Designing a minibinder against UPF0250 protein CBE42_06990

The target, UPF0250 protein CBE42_06990 from Gammaproteobacteria (possibly one domain of it): MNTENESLIDFPCDFPIKVIGKSDSDIDEHVVGILLKYVSTIYEGAVRSRRSKNGNYVALTITIKVTSQTQLDQIYQALGASDRVVMIL

The starting design, a 75-residue minibinder: MISPSRSIDELLEQFAEEVLRLLRRARSRRRRARLRRLLNYLRSMRSRRVFRQVATFEDKEFVREFMREALRMLQ

The two are predicted to dock like this:
């Protein structure tokens, strides 16, 4: 008997989600804002970013605490719905 | 870099082939799930639409390096 018996990922876990977004003035805040609809907190040290050389794109790595596969799937879907998000790993 | 991409389709397929190679060797259920999710994205029509916006060689190299970093993390 298992509440998460078909999950491919053991939860809870720290999950480093990787995102490329368009380099708008608030892309970091945009992505974090989406994540905060699904996770309770994100520490400043959990967000790492770098900008492309010409400044058009930002790569973000954000470590979040994920408690279920459903939550993780919702996060990917929400980020994927944003036209400011180029790629989600 | 194996080759400069001549098209977005070629770039995305090159990465998809690398993901397939890693998926065949991955033992962890967590790693396999992440690789499978990435493969599905790389082969989707959405990825092609999004990558059309990535026009310059430098931006394509940024995306390529980002993918390479992710693949190293998943090995």
């Amino acid at each position: 008997m298992n509440t998460e018996n078909e999950s491919l990922i053991d939860f809870p876990c720290d999950f480093p989600i990787k995102v490329i977004g368009k380099s708008d003035s608030d892309i970091d805040e945009h992505v974090v804002g989406i994540l905060l609809k699904y996770v309770s907190t994100i520490y400043e040290g959990a967000v790492r970013s770098r900008r492309s050389k010409n400044g058009n794109y930002v790569a973000l790595t954000i470590t979040i605490k994920v408690t279920s596969q459903t939550q993780l799937d919702q996060i990917y879907q929400a980020l994927g719905a944003s036209d400011r998000v180029v790629m989600i790993l | 870099m194996i080759s400069p991409s001549r098209s977005i389709d070629e770039l995305l397929e090159q990465f998809a082939e690398e993901v397939l190679r890693l998926l065949r060797r991955a033992r962890s259920r967590r790693r396999r799930a992440r690789l499978r999710r990435l493969l599905n994205y790389l082969r989707s029509m959405r990825s092609r639409r999004v990558f059309r916006q990535v026009a310059t060689f430098e931006d394509k190299e940024f995306v390529r390096e980002f993918m390479r970093e992710a693949l190293r993390m998943l090995q």

The site spans target strands carrying Lys18, Ile20, Ala59, Met87 and Leu89, a helix carrying Asp73 and Tyr76, and neighboring loops. The binder meets it mainly with its second and third helices and the loop between them. Every structure and binding effect here is computed, not measured. Each round changes the working design, the best binder so far, and is compared with it.

We begin with Arg37→Gln + Met67→Leu, and the predicted interaction with the target benefits. In the binder's second helix, position 37 gives up a salt bridge to target Asp73 and packing on Tyr76, keeping only light contact. In the third, Leu67 just brushes target Met87 and Leu89. These weaker contacts do not explain the gain, but the pose shifts, bringing binder Leu12 and Met45 onto target Met87. Both changes enter the working design.

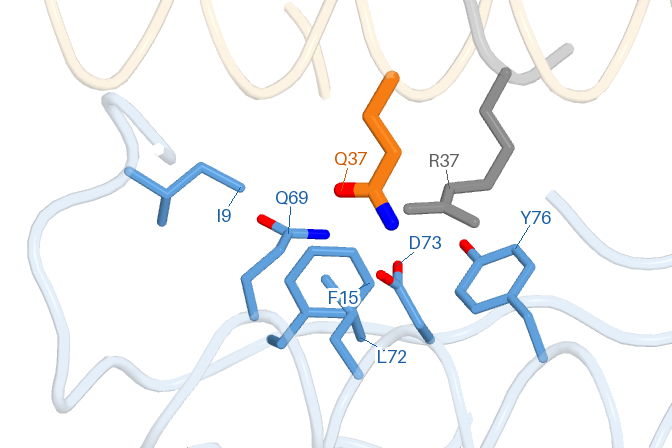
Arg37→Gln, with the old side chain gray, the new one orange, and target residues including Gln69, Asp73 and Tyr76 blue. In every panel, a dashed line is a polar contact in that particular model; the description keeps to bonds found in a majority of the models.

In silico, Phe15→Leu + Phe62→Val + Glu65→Gln + Phe66→Glu should lower affinity sharply. No reliable pose emerges. Binder Phe15, in the first helix, had rested on target Leu89, while Phe62 and Phe66, in the third, covered the strands around target Ile20 and Ala59. Removing these rings and putting a charge on a largely nonpolar surface plausibly undoes the interface.

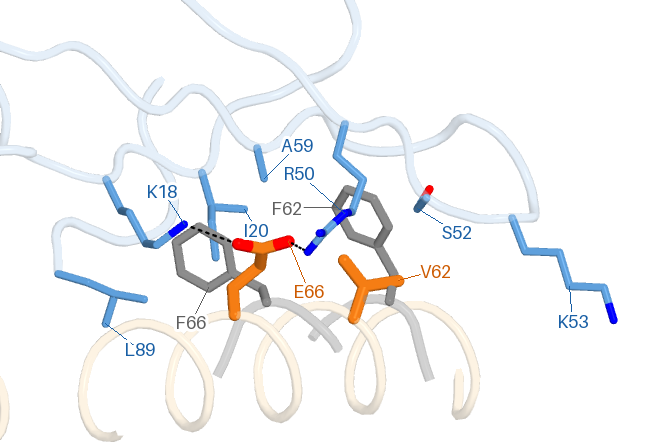
Phe66→Glu + Phe62→Val, with target Lys18, Ile20, Arg50, Ala59 and Leu89.

Next comes Arg29→Lys + Arg34→Lys, predicted to bind more loosely than the working design. Both second-helix positions stay positive. Binder residue 34 still lies against target Phe15, and residue 29 trades a faint touch on target Leu8 for equally faint ones on Glu6 and Asp10. The contacts offer little explanation.

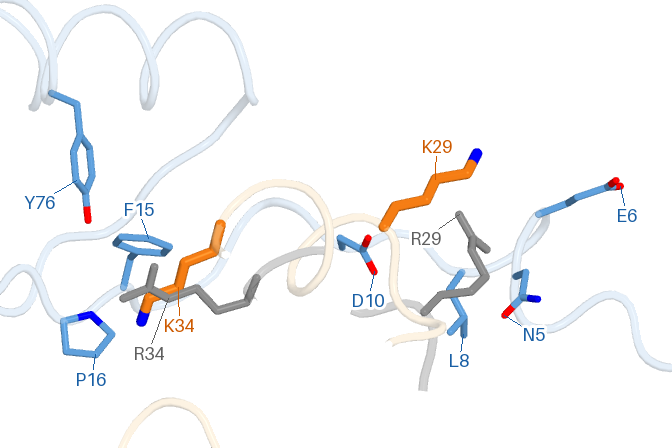
Arg34→Lys + Arg29→Lys, with target Glu6, Leu8, Asp10 and Phe15.

Arg32→Leu + Arg34→Phe in the binder gives what is likely a poorer binder in the model. Position 32 has no lasting contact either way, and Phe34 meets target Phe15 as arginine did. Elsewhere, binder Met45 leaves target Met87 and binder Phe62 leaves target Ile20, so the cost may be indirect.

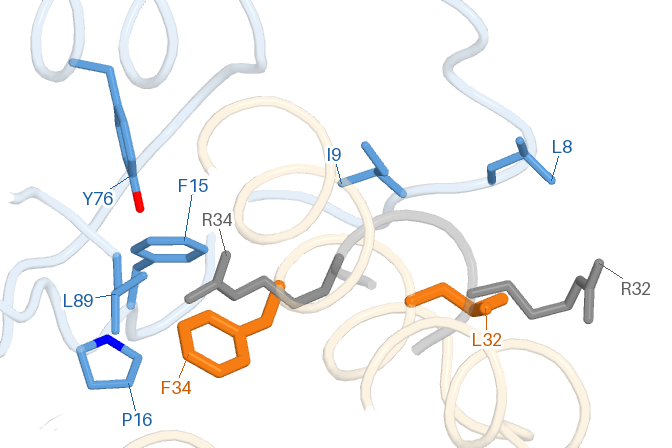
Arg34→Phe + Arg32→Leu, with target Leu8, Phe15, Pro16 and Tyr76.

The Arg29→Val + Phe51→Val + Glu58→Tyr + Phe62→Asp variant is predicted to bind much less strongly. The model cannot place it with confidence. Binder Phe51, in the loop, had covered target Val86 and Met87, and Phe62 had spanned target Ile20, Arg50 to Ser52 and Tyr57 to Ala59. A short, charged aspartate seems ill suited to that broad surface, though the changes cannot be separated.

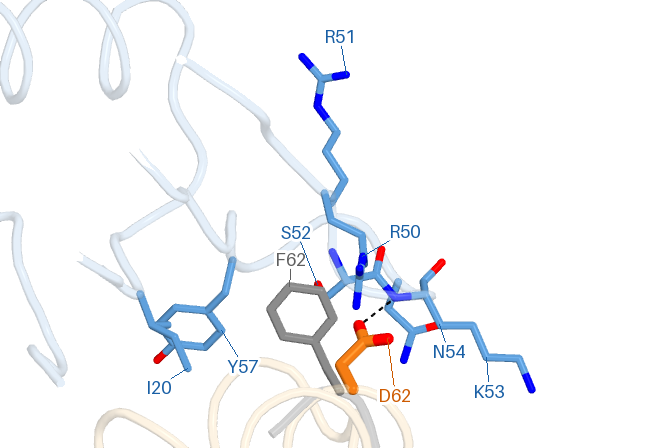
Phe62→Asp, with target Ile20, Arg50, Ser52 and Tyr57.

With Arg29→Ile + Leu42→Gln + Met45→Glu + Asp59→Gly, the computed interaction is essentially unaffected. Binder Glu45 loses target Met87, and Gly59 loses the hydrogen bond to target Asn54 and the packing on Tyr57. The pose shifts, however: binder Ile29 reaches target Glu4, and binder Tyr41 and Val50 settle on target Met87, perhaps compensating. The working design stays.

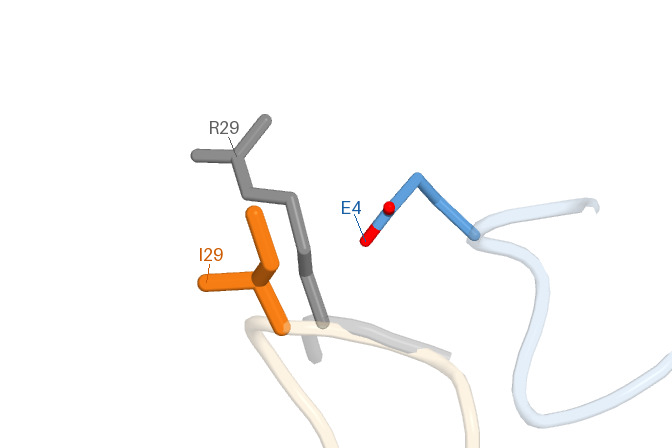
Arg29→Ile beside target Glu4, with the old binder laid onto the new pose.

In silico, Phe15→Met + Phe66→Tyr should reduce affinity greatly. Binder Met15 still reaches target Leu89. Tyr66 keeps target Lys18, Ile20 and Leu89 but loses Val19, Ala59 and Met87. Tyrosine adds only a hydroxyl, so we might infer that this spot accommodates polar groups poorly, although Met15 may share the blame.

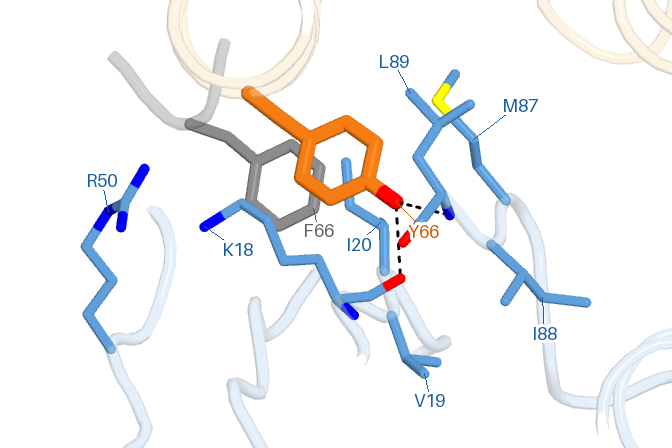
Phe66→Tyr, with target Lys18, Val19, Ile20, Met87 and Leu89.

For Ile8→Glu + Arg29→Glu + Ala70→Leu + Met73→Leu, the prediction is far looser binding. There is no dependable pose to inspect. Binder Ala70 and Met73, in the third helix, had lain against target Lys18, with Met73 also on Pro16. Branched leucines may fit poorly there, Glu29 may repel the target's acidic N-terminal loop, or Glu8 may unsettle the binder's own fold.

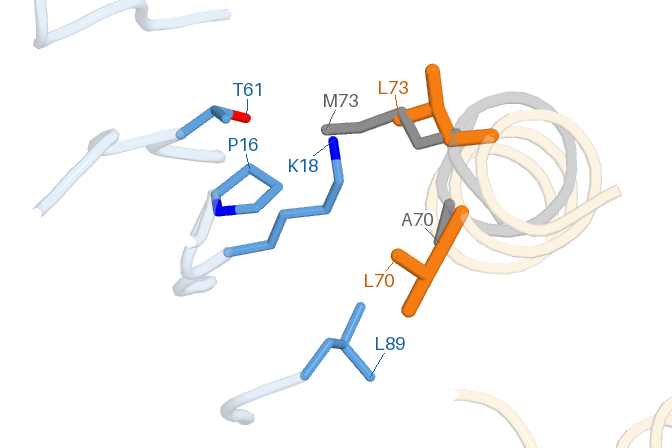
Met73→Leu + Ala70→Leu, with target Pro16, Lys18, Thr61 and Leu89.

Arg32→Leu + Asn40→Arg + Tyr41→Ala + Val50→Ala yields a likely better binder, by prediction. Position 40, previously without steady contact, now forms a salt bridge with target Asp73. Binder Ala41 loses tyrosine's packing and backbone hydrogen bond at target Ile88, but sits against Tyr76 and Leu89. Binder Arg29 gains a salt bridge to target Asp10 and a hydrogen bond to the Leu8 backbone. Less bulk at 41 may let the second helix seat better, but no change is isolated. All four are carried forward.

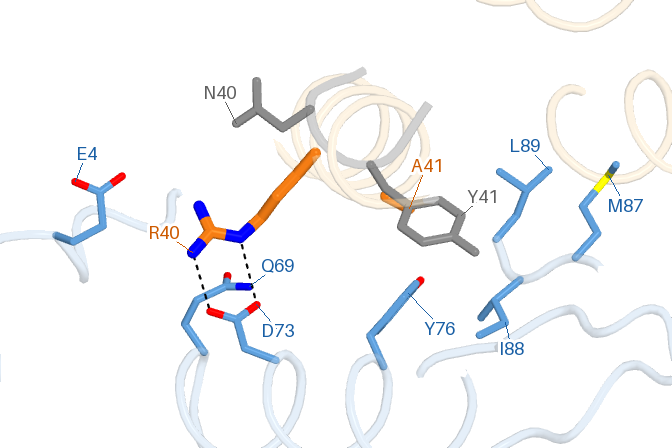
Tyr41→Ala + Asn40→Arg, with target Asp73, Tyr76, Ile88 and Leu89.

The Arg34→Phe + Phe66→Gln variant is expected to bind far less strongly. Binder Gln66 hydrogen-bonds to target Lys18 but abandons Val19, Met87 and Leu89. Binder Phe34 cannot make arginine's hydrogen bond to the target Asp14 backbone, and binder Arg29 loses its polar contacts. A new hydrogen bond apparently does not repay the lost nonpolar packing.

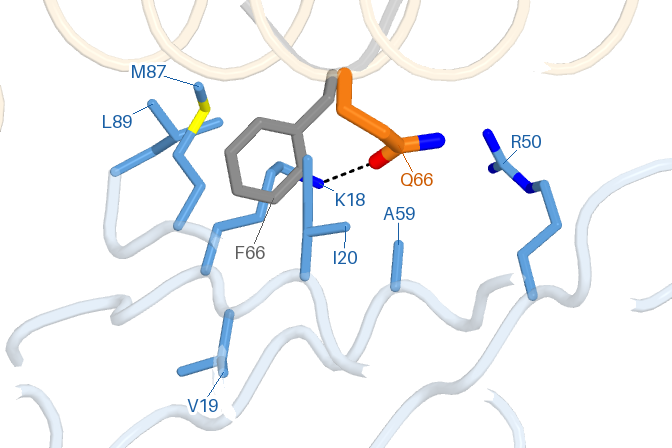
Phe66→Gln, with target Lys18, Ile20, Ala59, Met87 and Leu89.

With Ala33→Met + Leu38→Val + Arg40→Asn + Phe62→Ile, the modelled interaction suffers. Binder Met33 loses alanine's fit against target Leu8 and Ile9, Val38 scarcely reaches target Leu89, and Asn40 drops the salt bridge to target Asp73. Binder Ile62 no longer covers target Ile20, Arg50 or Tyr57, suggesting that nonpolar character alone cannot replace the ring's breadth.

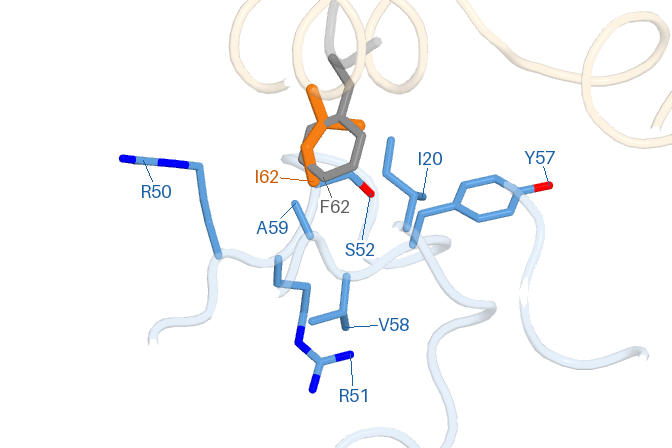
Phe62→Ile, with target Ile20, Arg50, Ser52, Tyr57 and Ala59.

In silico, Met45→Glu + Leu74→Ala should lower affinity for the target. Binder Met45 had packed on target Met87 and Leu89, and glutamate holds neither. Position 74 makes no steady contact before or after. Glu45 was tolerated earlier, when binder Tyr41 and Val50 covered target Met87; both are now alanine, which may make the methionine harder to spare.

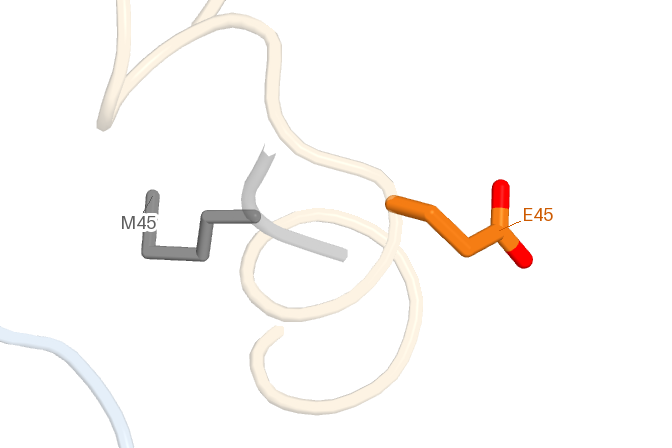
Met45→Glu, with the old binder laid onto the new pose and no target residue near enough to draw.

Arg48→Phe + Phe66→Leu comes out as a far looser binder in the calculation. At the end of the binder's second helix, Phe48 trades hydrogen bonds to the backbone of target Gly80 and Val85 for packing on Met87. Binder Leu66 keeps target Lys18, Ile20 and Ala59 but loses Val19, Met87 and Leu89. Binder Arg29 also loses its polar contacts, so the cause may be shared.

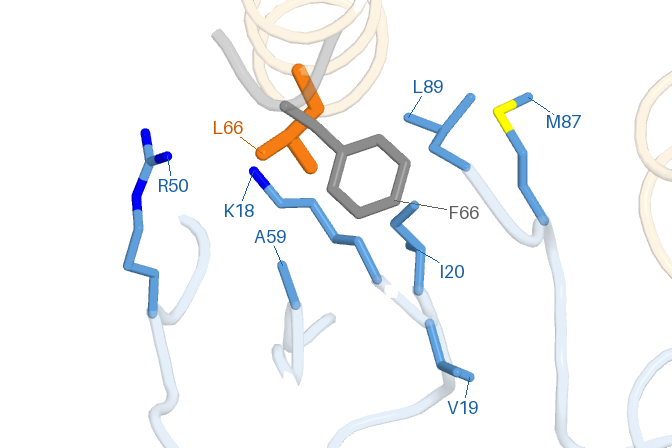
Phe66→Leu, with target Lys18, Ile20, Ala59, Met87 and Leu89.

Ala70→Gln + Met73→Phe leaves the binder likely on par with the working design, as modelled. Binder Gln70 moves from target Lys18 to Leu89, and Phe73 loses methionine's hold on target Pro16, Lys18 and Thr61. New hydrogen bonds, including one from binder Arg34 to the target Leu89 backbone, may offset this. Neither change is kept.

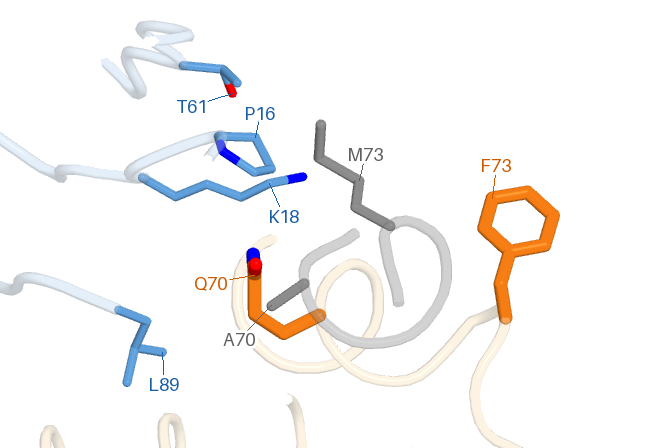
Ala70→Gln + Met73→Phe, with target Pro16, Lys18, Thr61 and Leu89.

The Ala33→Asp + Gln37→Met variant probably binds less strongly, according to the model. Binder Asp33 still touches target Leu8 and Ile9, but sets a charge against nonpolar side chains. Binder Met37 keeps target Phe15 and Leu72 and adds Tyr76, while giving up glutamine's hydrogen bond to target Gln69. Either mismatch could account for the decline.

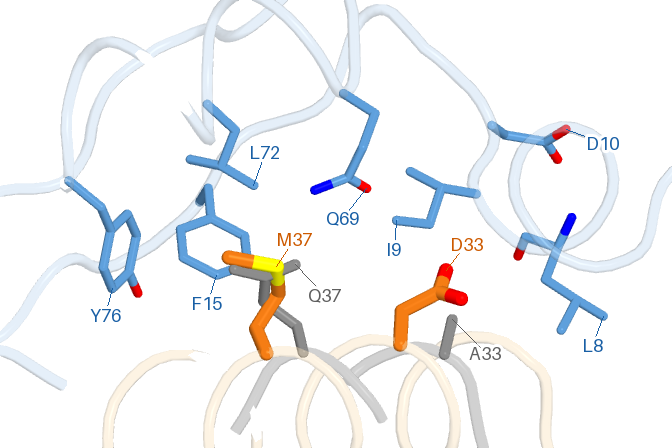
Gln37→Met + Ala33→Asp, with target Leu8, Ile9, Gln69, Leu72 and Tyr76.

With Arg40→Pro + Phe51→Trp, the predicted interaction weakens. Binder Pro40 loses the salt bridge to target Asp73, and proline, lacking a backbone NH, tends to distort a helix. In the binder's loop, the larger Trp51 only grazes target Val86, where phenylalanine had packed.

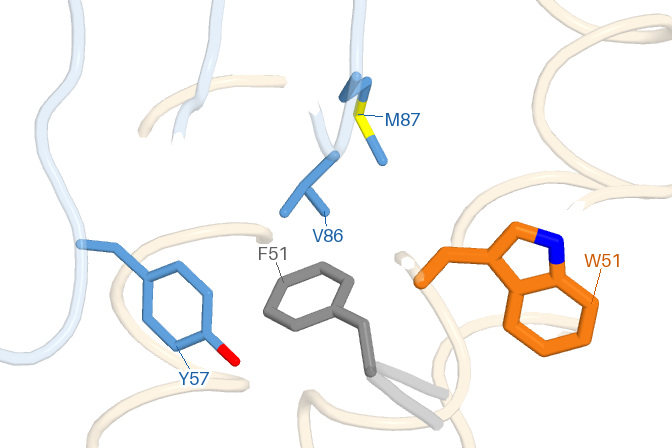
Phe51→Trp, with target Tyr57, Val86 and Met87.

In silico, Arg40→Ala + Phe66→Ile should leave affinity about the same. Binder Ala40 forfeits the salt bridge to target Asp73, which therefore looks dispensable here. Binder Ile66 keeps target Ile20, Ala59 and Met87, and binder Leu67 moves onto target Met87 and Leu89. That coverage may explain why isoleucine is tolerated where leucine, with a different partner change, was not. The working design stands.

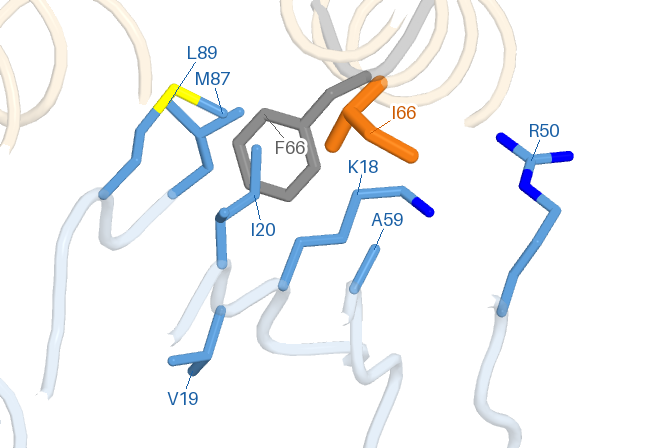
Phe66→Ile, with target Lys18, Ile20, Ala59, Met87 and Leu89.

For Arg34→Phe + Phe51→Tyr, the prediction is tighter binding than the working design. Binder Phe34 gives up the hydrogen bond to the target Asp14 backbone and moves from Phe15 onto Pro16, whose ring suits an aromatic partner. Binder Tyr51 shifts from target Val86 to Met87, which binder Phe66 releases, and binder Asp59 gains a hydrogen bond to target Asn56. Phe34 appeared in two weaker variants, so its value may depend on context, or Tyr51 may supply the gain. Both are kept.

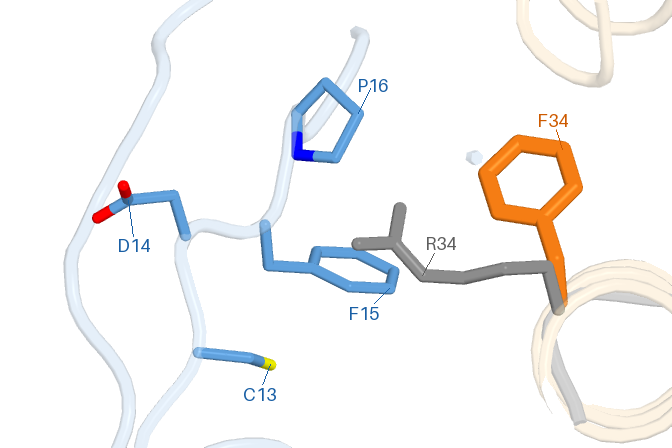
Arg34→Phe, with target Cys13, Asp14, Phe15 and Pro16.

This is the best design overall, with a confidently modelled interface and predicted binding far better than the start: MISPSRSIDELLEQFAEEVLRLLRRARSRRRLAFLRQLLRALRSMRSRRAYRQVATFEDKEFVREFLREALRMLQ

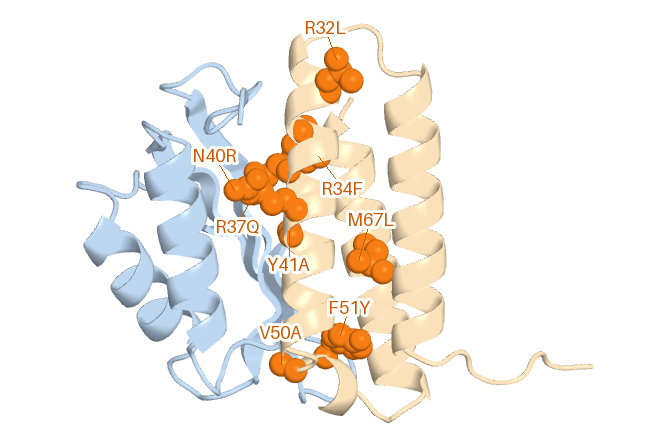
The final complex, with the target pale blue, the binder pale orange, and side chains that differ from the start as orange spheres.

The predictions favor broad nonpolar coverage of this target's strands. Binder position 62 does best as phenylalanine, spanning target Ile20, Arg50 and Tyr57. Position 66 favors phenylalanine over target Lys18, Ile20 and Leu89, with isoleucine tolerated once. Target Met87 and Leu89 are well served by binder Phe15, Leu42, Met45 and Tyr51, and target Pro16 by binder Phe34 and Met73.

Along the second helix, the favored designs have small alanines at 33 and 41 and glutamine at 37, facing target Gln69. Polar contacts line the edges: binder Arg29 with target Asp10, binder Asp59 with target Asn54 and Asn56, binder Glu69 with target Lys18 and Arg50, and the apparently optional pairing of binder Arg40 with target Asp73.

The predictions argue against polar side chains at binder position 66, smaller ones at 62, bulk or charge at 33, proline at 40, and valine or tryptophan at 51. Since every round combines changes, these preferences remain inferences.